# Paired side-chain changes in a nanobody against a glycolipid-binding domain-containing protein

The target is a glycolipid-binding domain-containing protein from Actinomycetes.

Target sequence: MTIALFWRKLTTPGTDLAFAELTDDALRASGTAVSAEPVPHVCRYELRTLPGFGTESVQVWSEGAGWRRRLRLDRVAGAWRAEGEAFGDAPFAEAPGPVDPDELAEAVDVDIAATALTNILPIRRLKLHKASPGTAVTLPMAWILLPSLKVVLARQTYTVNTDGTINYRQGEFTADLTLDRDGFVRHYPGYATRVVPER

Starting nanobody, the first template, numbered sequentially along the chain: QVQLVESGGGLVQAGGSLRLSCAASGYDVSDLTMGWFRQAPGKEREGVAAMGSASGRTLYADSVKGRFTISRDKGKNTVYLQMDSLKPEDTATYYCAAVYIYPNRIFPYQWGQGTQVTVSS

In silico complex, binder last:
Amino acid sequence: MTIALFWRKLTTPGTDLAFAELTDDALRASGTAVSAEPVPHVCRYELRTLPGFGTESVQVWSEGAGWRRRLRLDRVAGAWRAEGEAFGDAPFAEAPGPVDPDELAEAVDVDIAATALTNILPIRRLKLHKASPGTAVTLPMAWILLPSLKVVLARQTYTVNTDGTINYRQGEFTADLTLDRDGFVRHYPGYATRVVPER
Amino acid sequence: QVQLVESGGGLVQAGGSLRLSCAASGYDVSDLTMGWFRQAPGKEREGVAAMGSASGRTLYADSVKGRFTISRDKGKNTVYLQMDSLKPEDTATYYCAAVYIYPNRIFPYQWGQGTQVTVSS
Repeated sequence: MTIALFWRKLTTPGTDLAFAELTDDALRASGTAVSAEPVPHVCRYELRTLPGFGTESVQVWSEGAGWRRRLRLDRVAGAWRAEGEAFGDAPFAEAPGPVDPDELAEAVDVDIAATALTNILPIRRLKLHKASPGTAVTLPMAWILLPSLKVVLARQTYTVNTDGTINYRQGEFTADLTLDRDGFVRHYPGYATRVVPER
Repeated sequence: QVQLVESGGGLVQAGGSLRLSCAASGYDVSDLTMGWFRQAPGKEREGVAAMGSASGRTLYADSVKGRFTISRDKGKNTVYLQMDSLKPEDTATYYCAAVYIYPNRIFPYQWGQGTQVTVSS
């Protein structure tokens, strides 16, 4: 069954609408996010995991006034392959994709910066939504930046709190994520909050 | 891509003021989220001020709050940093940048070449 997840963005005027097909061991999802900042743009994304929630493939499109970009990442036998295209005159010079896909070798999960959808990937893969308080994991992520579609490796720590939230940490930044029963983000302080019922 | 050129740096006595300018070309600066950064000798580059394109919200480093003001002039395609009550510790090369703002960090994606500000005691 496909469920709709709708977030209002908190850092910038914008919205994010995802459609997710979640099973016990896999996710297929697509969505559209619009943002006024850093420049007005639309992001579309498609994501598929293998059984066990490891990322299999992701496609992301990004478009603004007079420019568009596309990125495809595939993870095959632990190795990332990236294909990117850029058209028109964007305000930023970075190319879509990683500088070197081998720099992503440690990552299993993608993090699409336009949406709170992808936080579910490590949560489900490592079963953090059902883990004991105090459980903490630090993991590398293939972080896809918007609007450029540049990809970098990011190290993030998820810690299960006693109240059922999950603390997200990257460097000195922290936030306590509120999740629904399935592990999708309901509230990400300072970033996004859900306004459409899930399930 | 956007090109950014800073100007307005110079030598100033403590307690004085300067206004830095960042002229943008290739894109309308009022459609860009912009920031100012600085780098003192022997130190890492640090964020000073930022302004969201649509929101107009401003952010300032604690060390400059109340003394520095970021603004923009749509007619001149320029972003400004007004620096008042300058101190010797404000001595640095100042850079403007176009930035992404994420909850977990500010990410510059385009830089100017920088302008020197020297504050004498």

All structures and binding outcomes below were computed; none was measured.

## Y100L/R105K

Y100L/R105K — predicted call: much worse. Both residues sit in CDR3. In the template, Y100 packed on the target's P38, L146 and P147 and hydrogen-bonded to E94 and S148, while R105 made only slight contact with W143 and Q170. The model could not place either new side chain reliably. Leucine cannot make the polar contacts of tyrosine, which may have contributed, but the paired changes were not separated. The template was kept.

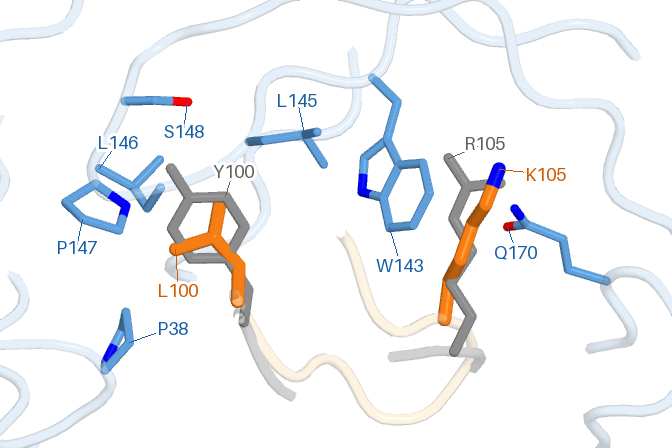
Close-up of Y100L/R105K, with the old side chains in gray, the new ones in orange and target residues including P38, W143, L146 and S148 in blue. Here and below, any dashes link polar atoms that lie close in one sampled model; the discussion ignores those that don't recur across predictions.

## T33I/G52N

The thing to know about T33I/G52N is that it was predicted to weaken the interaction with the target by a wide margin. T33, in CDR1, paired backbone to backbone with the target's P38 and packed on it. G52, in CDR2, lay at the edge of E37. Neither replacement had a dependable modelled position. Both new side chains are larger, so crowding is a plausible cause, though not one the contacts can confirm. The template stayed the same.

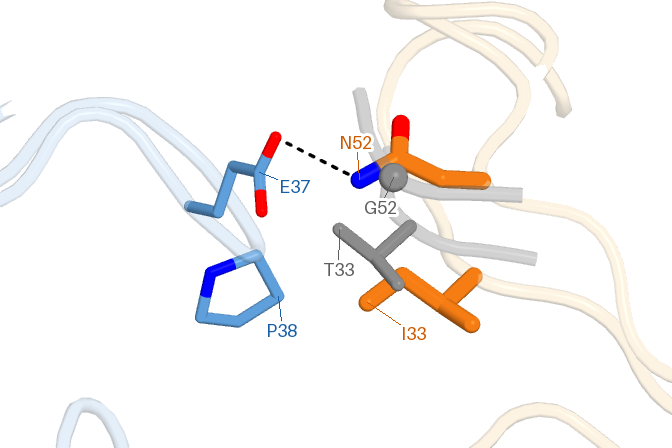
Close-up of T33I/G52N beside target residues E37 and P38.

## Y100R/P103H

Engagement of the target by the Y100R/P103H variant was predicted to wane sharply. The template's Y100 combined packing on P38, L146 and P147 with hydrogen bonds to E94 and S148; P103, also in CDR3, packed on the target's F173 and Y191. After the changes, neither residue settled into a trustworthy pose. Arginine's positive charge might have been expected to suit acidic E94, so the contacts do not explain the result. This variant was not carried forward.

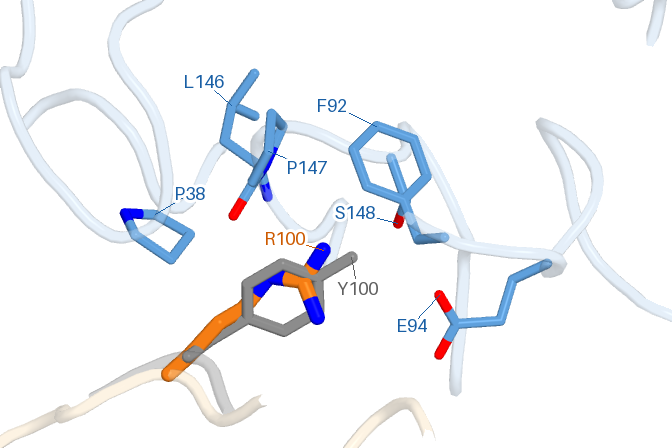
Close-up of Y100R, with the variant laid onto the template's pose, near target residues P38, E94, L146 and S148.

## Y100F/Y102S

Benchmarked against the template, the Y100F/Y102S variant was predicted to rank far lower for binding. Phenylalanine keeps the ring of Y100 but drops its hydroxyl group. At Y102, another CDR3 position, serine replaced an aromatic side chain that packed on the target's A113, W143 and L145 and hydrogen-bonded to the backbone of L146. The model gave no reliable placement for either residue. Loss of the Y102 ring probably mattered, but the pair leaves its share unknown. The template was unchanged.

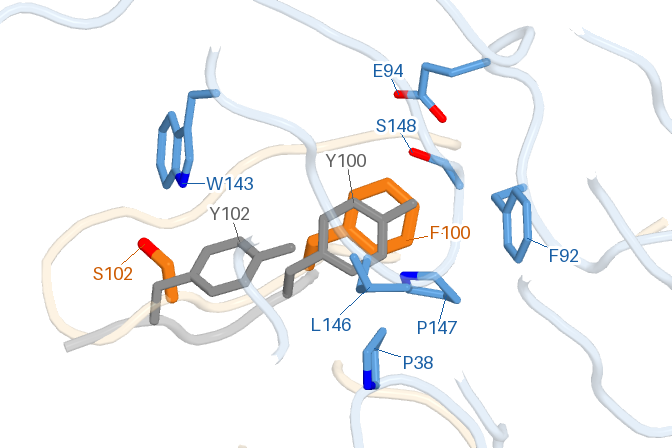
Close-up of Y100F/Y102S near target residues P38, E94, W143 and L146.

## T33L/Y100L

T33L/Y100L — predicted call: much worse. These changes put leucine in both CDR1 and CDR3. T33 had paired with the backbone of the target's P38, and Y100 had packed nearby while also bonding to E94 and S148. Both leucines were left without a well-defined pose. Two polar side chains became purely hydrophobic, a likely poor exchange where Y100 had met polar partners. The starting design remained the template.

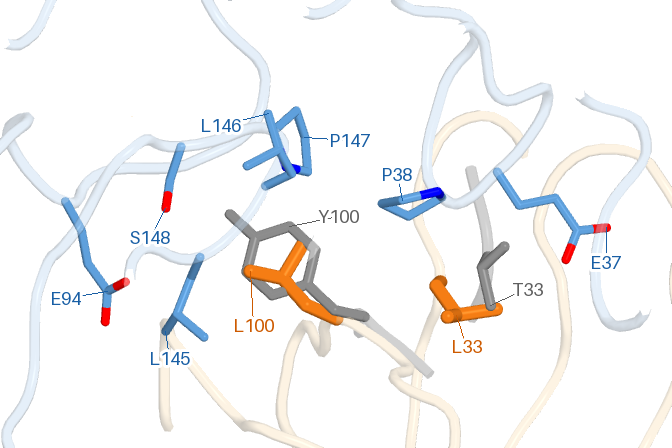
Close-up of T33L/Y100L near target residues E37, P38, E94 and L146.

## Y100I/Y109H

The thing to know about Y100I/Y109H is that it was predicted to weaken the interaction with the target substantially. Y109 lies near the end of CDR3, where it packed on the target's P91 and F92. Y100 held its mixed set of greasy and polar contacts around P38, E94 and S148. Neither isoleucine nor histidine could be positioned with confidence. Isoleucine lacks a polar group and histidine is smaller than tyrosine; either difference could have hurt. Neither change was kept.

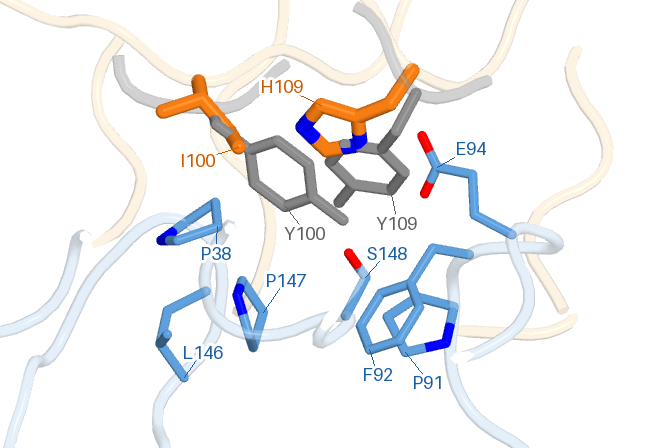
Close-up of Y100I/Y109H, with the variant laid onto the template's pose, near target residues P38, P91, F92 and E94.

## A54S/Y100T

Engagement of the target by the A54S/Y100T variant was predicted to wane sharply. A54, in CDR2, packed on the target's P13 and E37 and gave a backbone hydrogen bond to E37. Y100 again supplied the broader CDR3 contact. Neither substitute had a clear modelled pose. Threonine retains a hydroxyl group but is much smaller than tyrosine, so lost packing is a reasonable inference. The change at A54 prevents a firm assignment, and the template stood.

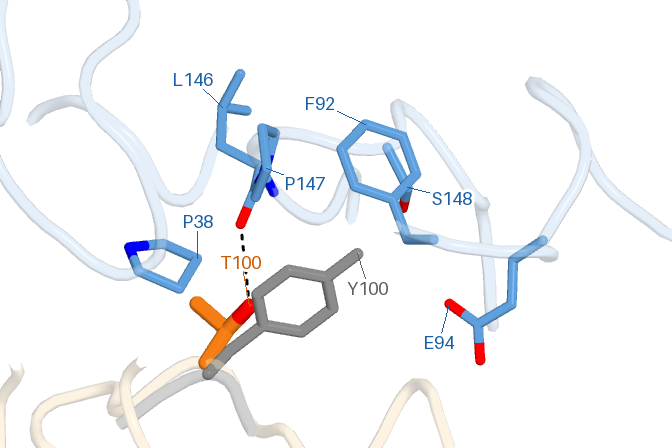
Close-up of Y100T near target residues P38, F92, E94, L146 and S148.

## Y100D/P103H

Benchmarked against the template, the Y100D/P103H variant was predicted to rank higher for binding. D100 retained packing on the target's P38 but lost the tyrosine's contacts with L146, P147, E94 and S148. H103 kept packing on F173 and Y191, added packing on Y188 and formed a hydrogen bond to it. Nearby N104 lost its packing on F173.

The new Y188 contact may have helped, yet H103 alone is not a sufficient explanation: the same histidine had failed beside R100. That comparison favors aspartate over arginine at position 100 when H103 is present. Both changes entered the new template.

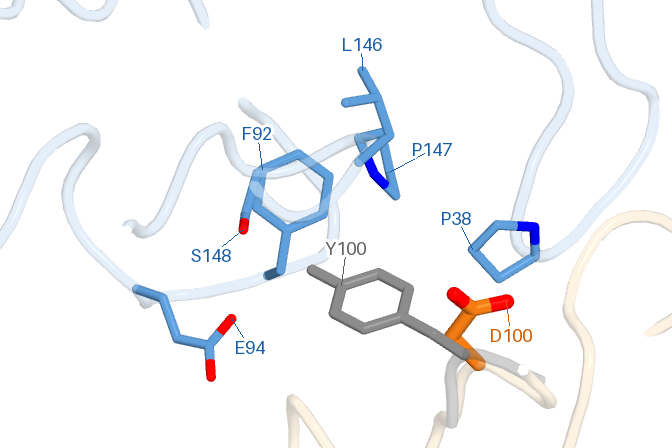
Close-up of Y100D near target residues P38, E94, L146, P147 and S148.

## S53N/S55R

S53N/S55R — predicted call: much worse. Both positions are in CDR2. In the new template, S53 gave a backbone hydrogen bond to the target's E37, and S55 bonded to E37 through both its backbone and its side chain. N53 instead bonded to the backbone of A36 and packed on E37; R55 packed on P13. T33 gained a side-chain bond to the backbone of P38. The lost E37 bonds may have outweighed these gains. The Y100D/P103H design remained the template.

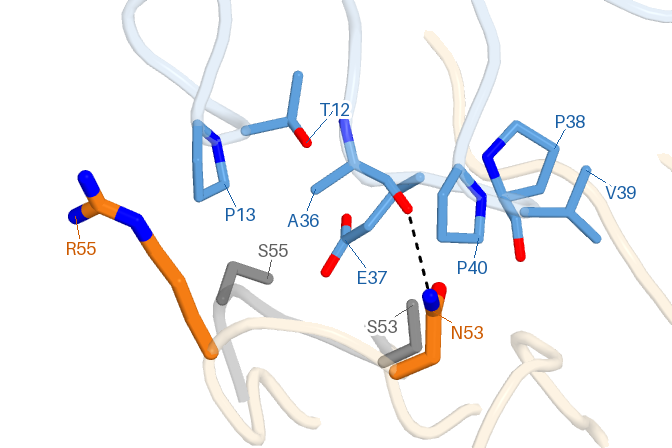
Close-up of S53N/S55R near target residues P13, A36, E37 and P38.

## R57G/D100S

The thing to know about R57G/D100S is that it was predicted to weaken the interaction with the target by a wide margin. R57, in CDR2, made only slight contact with the target's T11. D100, in CDR3, packed on P38. Neither replacement adopted a reliable modelled position. Serine removed the aspartate's negative charge, while glycine removed the arginine side chain altogether; the separate effects are unknown. D100 and R57 were retained.

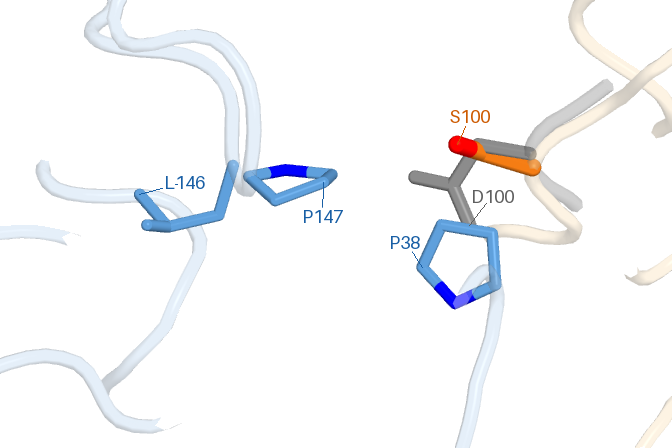
Close-up of D100S near target residues P38, L146 and P147.

## R105H/Q110M

Engagement of the target by the R105H/Q110M variant was predicted to wane sharply. Both CDR3 side chains had been peripheral: R105 lay near the target's Q170, and Q110 near P91 and A93. H105 made slight contacts with Q170, E172 and F173, and M110 with P91. Farther away, Q1 lost its backbone pairing with A90 and its packing on A93, while V2 lost its backbone pairing with P91. Those losses fit the decline, but the contacts do not show why they followed from these changes. The template was not updated.

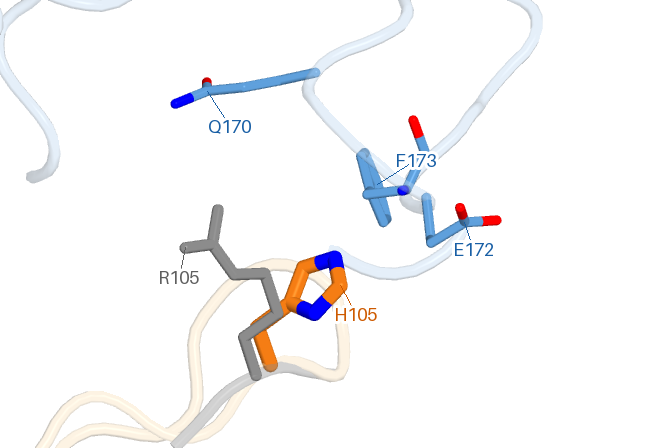
Close-up of R105H near target residues Q170, E172 and F173.

## S55N/R57S

Benchmarked against the template, the S55N/R57S variant was predicted to rank far lower for binding. S55 had made both backbone and side-chain hydrogen bonds to the target's E37, whereas R57 sat at the margin near T11. The model found no secure placement for N55 or S57. Asparagine is polar like serine but larger, so size may matter at position 55; the simultaneous loss of R57 keeps that uncertain. Neither change was adopted.

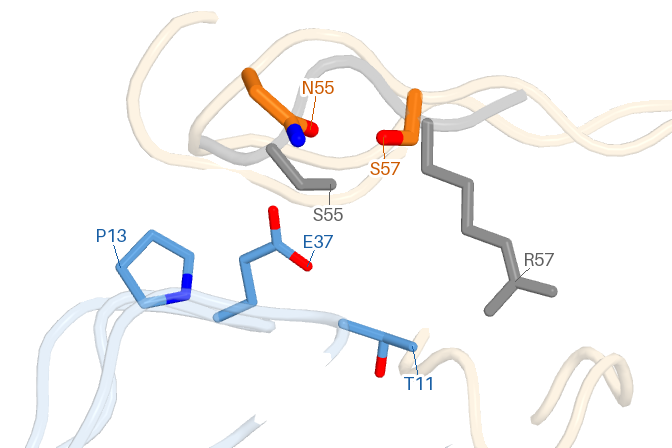
Close-up of S55N/R57S, with the variant laid onto the template's pose, near target residues T11, P13 and E37.

## D31L/Y109D

D31L/Y109D — predicted call: much worse. D31, in CDR1, had slight contact with the target's P38, V39 and P40. Y109, in CDR3, packed on P91 and F92. Both replacements lacked a well-supported pose. Aspartate at 109 exchanges an aromatic ring for a small charged group, which is probably a poor match for packing on proline and phenylalanine. D31L may also have contributed. The template was kept.

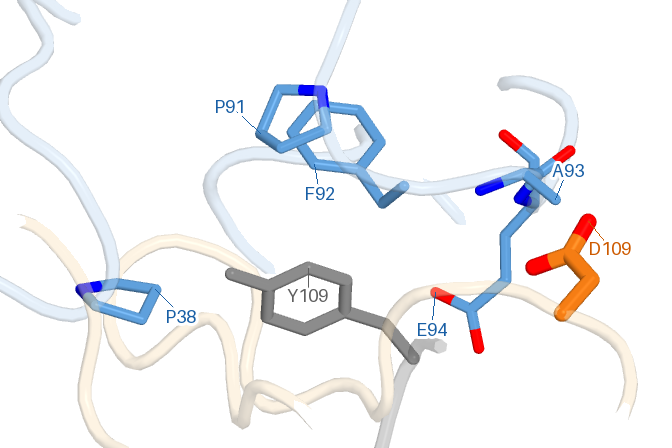
Close-up of Y109D, with the variant laid onto the template's pose, near target residues P38, P91, F92 and E94.

## Y27F/Y109W

The thing to know about Y27F/Y109W is that it was predicted to weaken the interaction with the target substantially. Y27, in CDR1, hydrogen-bonded to the backbones of the target's D89 and A90 and packed on A90 and P91. Y109 packed on P91 and F92. Neither aromatic replacement was placed convincingly. Phenylalanine lacks the hydroxyl group of Y27, so lost hydrogen bonding is one possible reason; tryptophan's greater bulk at 109 is another. Both tyrosines stayed in the template.

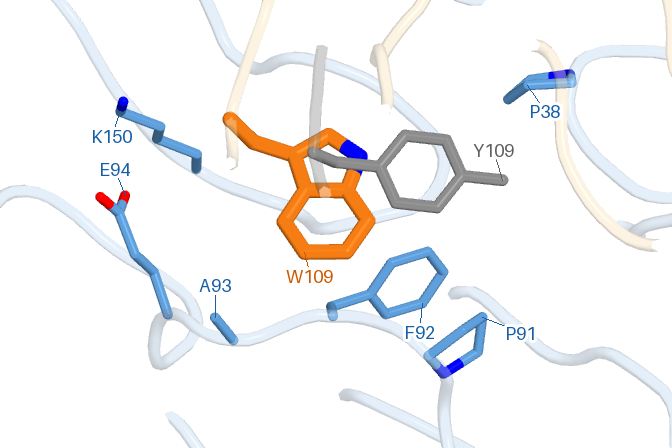
Close-up of Y109W near target residues P38, P91, F92 and K150.

## D28P/H103F

Engagement of the target by the D28P/H103F variant was predicted to wane sharply. D28, in CDR1, had no steady target contact. H103, in CDR3, packed on the target's F173, Y188 and Y191 and hydrogen-bonded to Y188. The new residues had no dependable pose. Phenylalanine can pack but its side chain cannot replace histidine's hydrogen bond, a possible cost; an effect of proline at 28 cannot be excluded. The template retained D28 and H103.

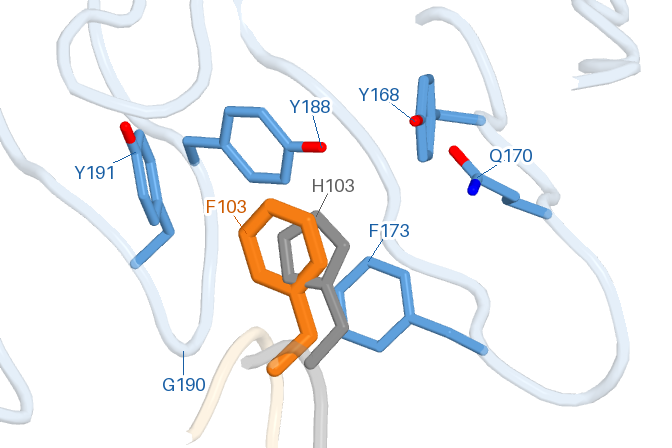
Close-up of H103F near target residues Y168, F173, Y188 and Y191.

## L32I/S55W

Benchmarked against the template, the L32I/S55W variant was predicted to rank far lower for binding. L32, in CDR1, packed on the target's V39 and P91; S55, in CDR2, bonded to E37. Neither I32 nor W55 could be positioned reliably. Tryptophan is far larger than serine and may not fit beside E37, but the accompanying L32I change leaves the cause unresolved. No change was carried forward.

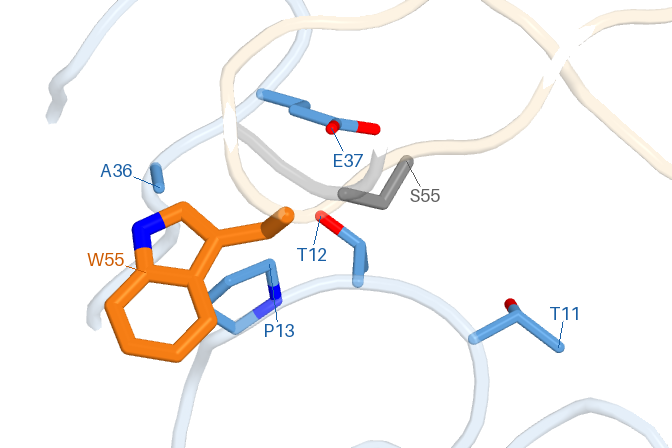
Close-up of S55W, with the variant laid onto the template's pose, near target residues T11, P13, A36 and E37.

## D28T/F107Y

D28T/F107Y — predicted call: better. T28, like D28, made no steady contact with the target. Y107, in CDR3, kept the packing on the target's W143 that F107 had provided. Elsewhere, V2 gained packing on P91, and Y27 exchanged its hydrogen bonds to the backbones of D89 and A90 for bonds to the backbone of A65 and to W67. These shifts may have helped, but the direct contacts do not separate the two contributions. Both changes were adopted.

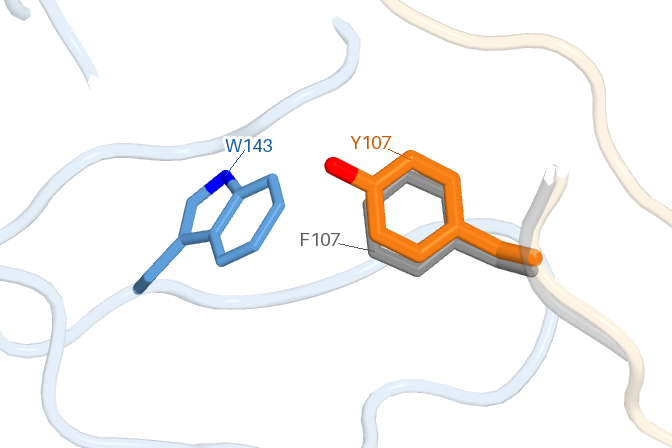
Close-up of F107Y beside target residue W143.

## Final design: D28T/Y100D/P103H/F107Y

This last template was the overall best, predicted to rank far above the starting nanobody.

Final nanobody sequence: QVQLVESGGGLVQAGGSLRLSCAASGYTVSDLTMGWFRQAPGKEREGVAAMGSASGRTLYADSVKGRFTISRDKGKNTVYLQMDSLKPEDTATYYCAAVDIYHNRIYPYQWGQGTQVTVSS

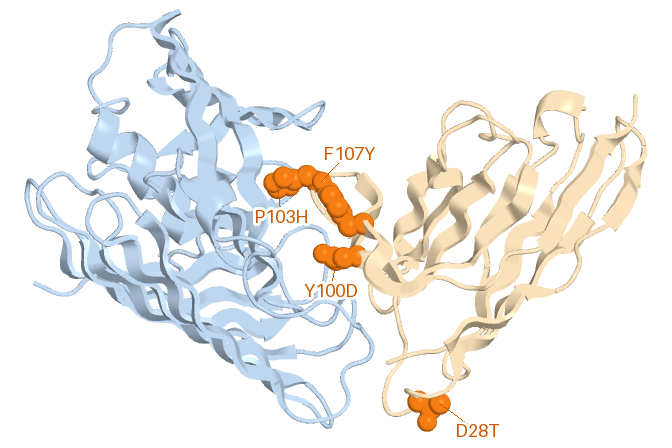
The whole final complex, with the target in pale blue, the binder in pale orange and the side chains that differ from the start shown as orange spheres.

## What this target wants from a binder

The predictions favor a compact, polar CDR2 beside the target's E37. S53, A54 and S55 supply hydrogen bonds there; asparagine, arginine and tryptophan at 55 all accompanied large losses, so small serine is the safer choice. In CDR1, T33 pairs with P38, and the variants with isoleucine or leucine there fared badly.

Aromatic side chains remain useful at 27, 102, 107 and 109. Y27 offers both packing and hydrogen bonding, Y102 and Y107 pack on W143, and Y109 packs around P91 and F92. Histidine, aspartate and tryptophan at 109 all appeared in losing pairs. At 103, histidine reaches F173, Y188 and Y191, but its benefit depended on its company.

Position 100 favors aspartate alongside H103, even though it makes fewer contacts than tyrosine; a simple count of interactions would miss this. Greasy substitutes, arginine, threonine and serine there are best avoided on present evidence. Since every variant carried two changes, most of these preferences remain provisional.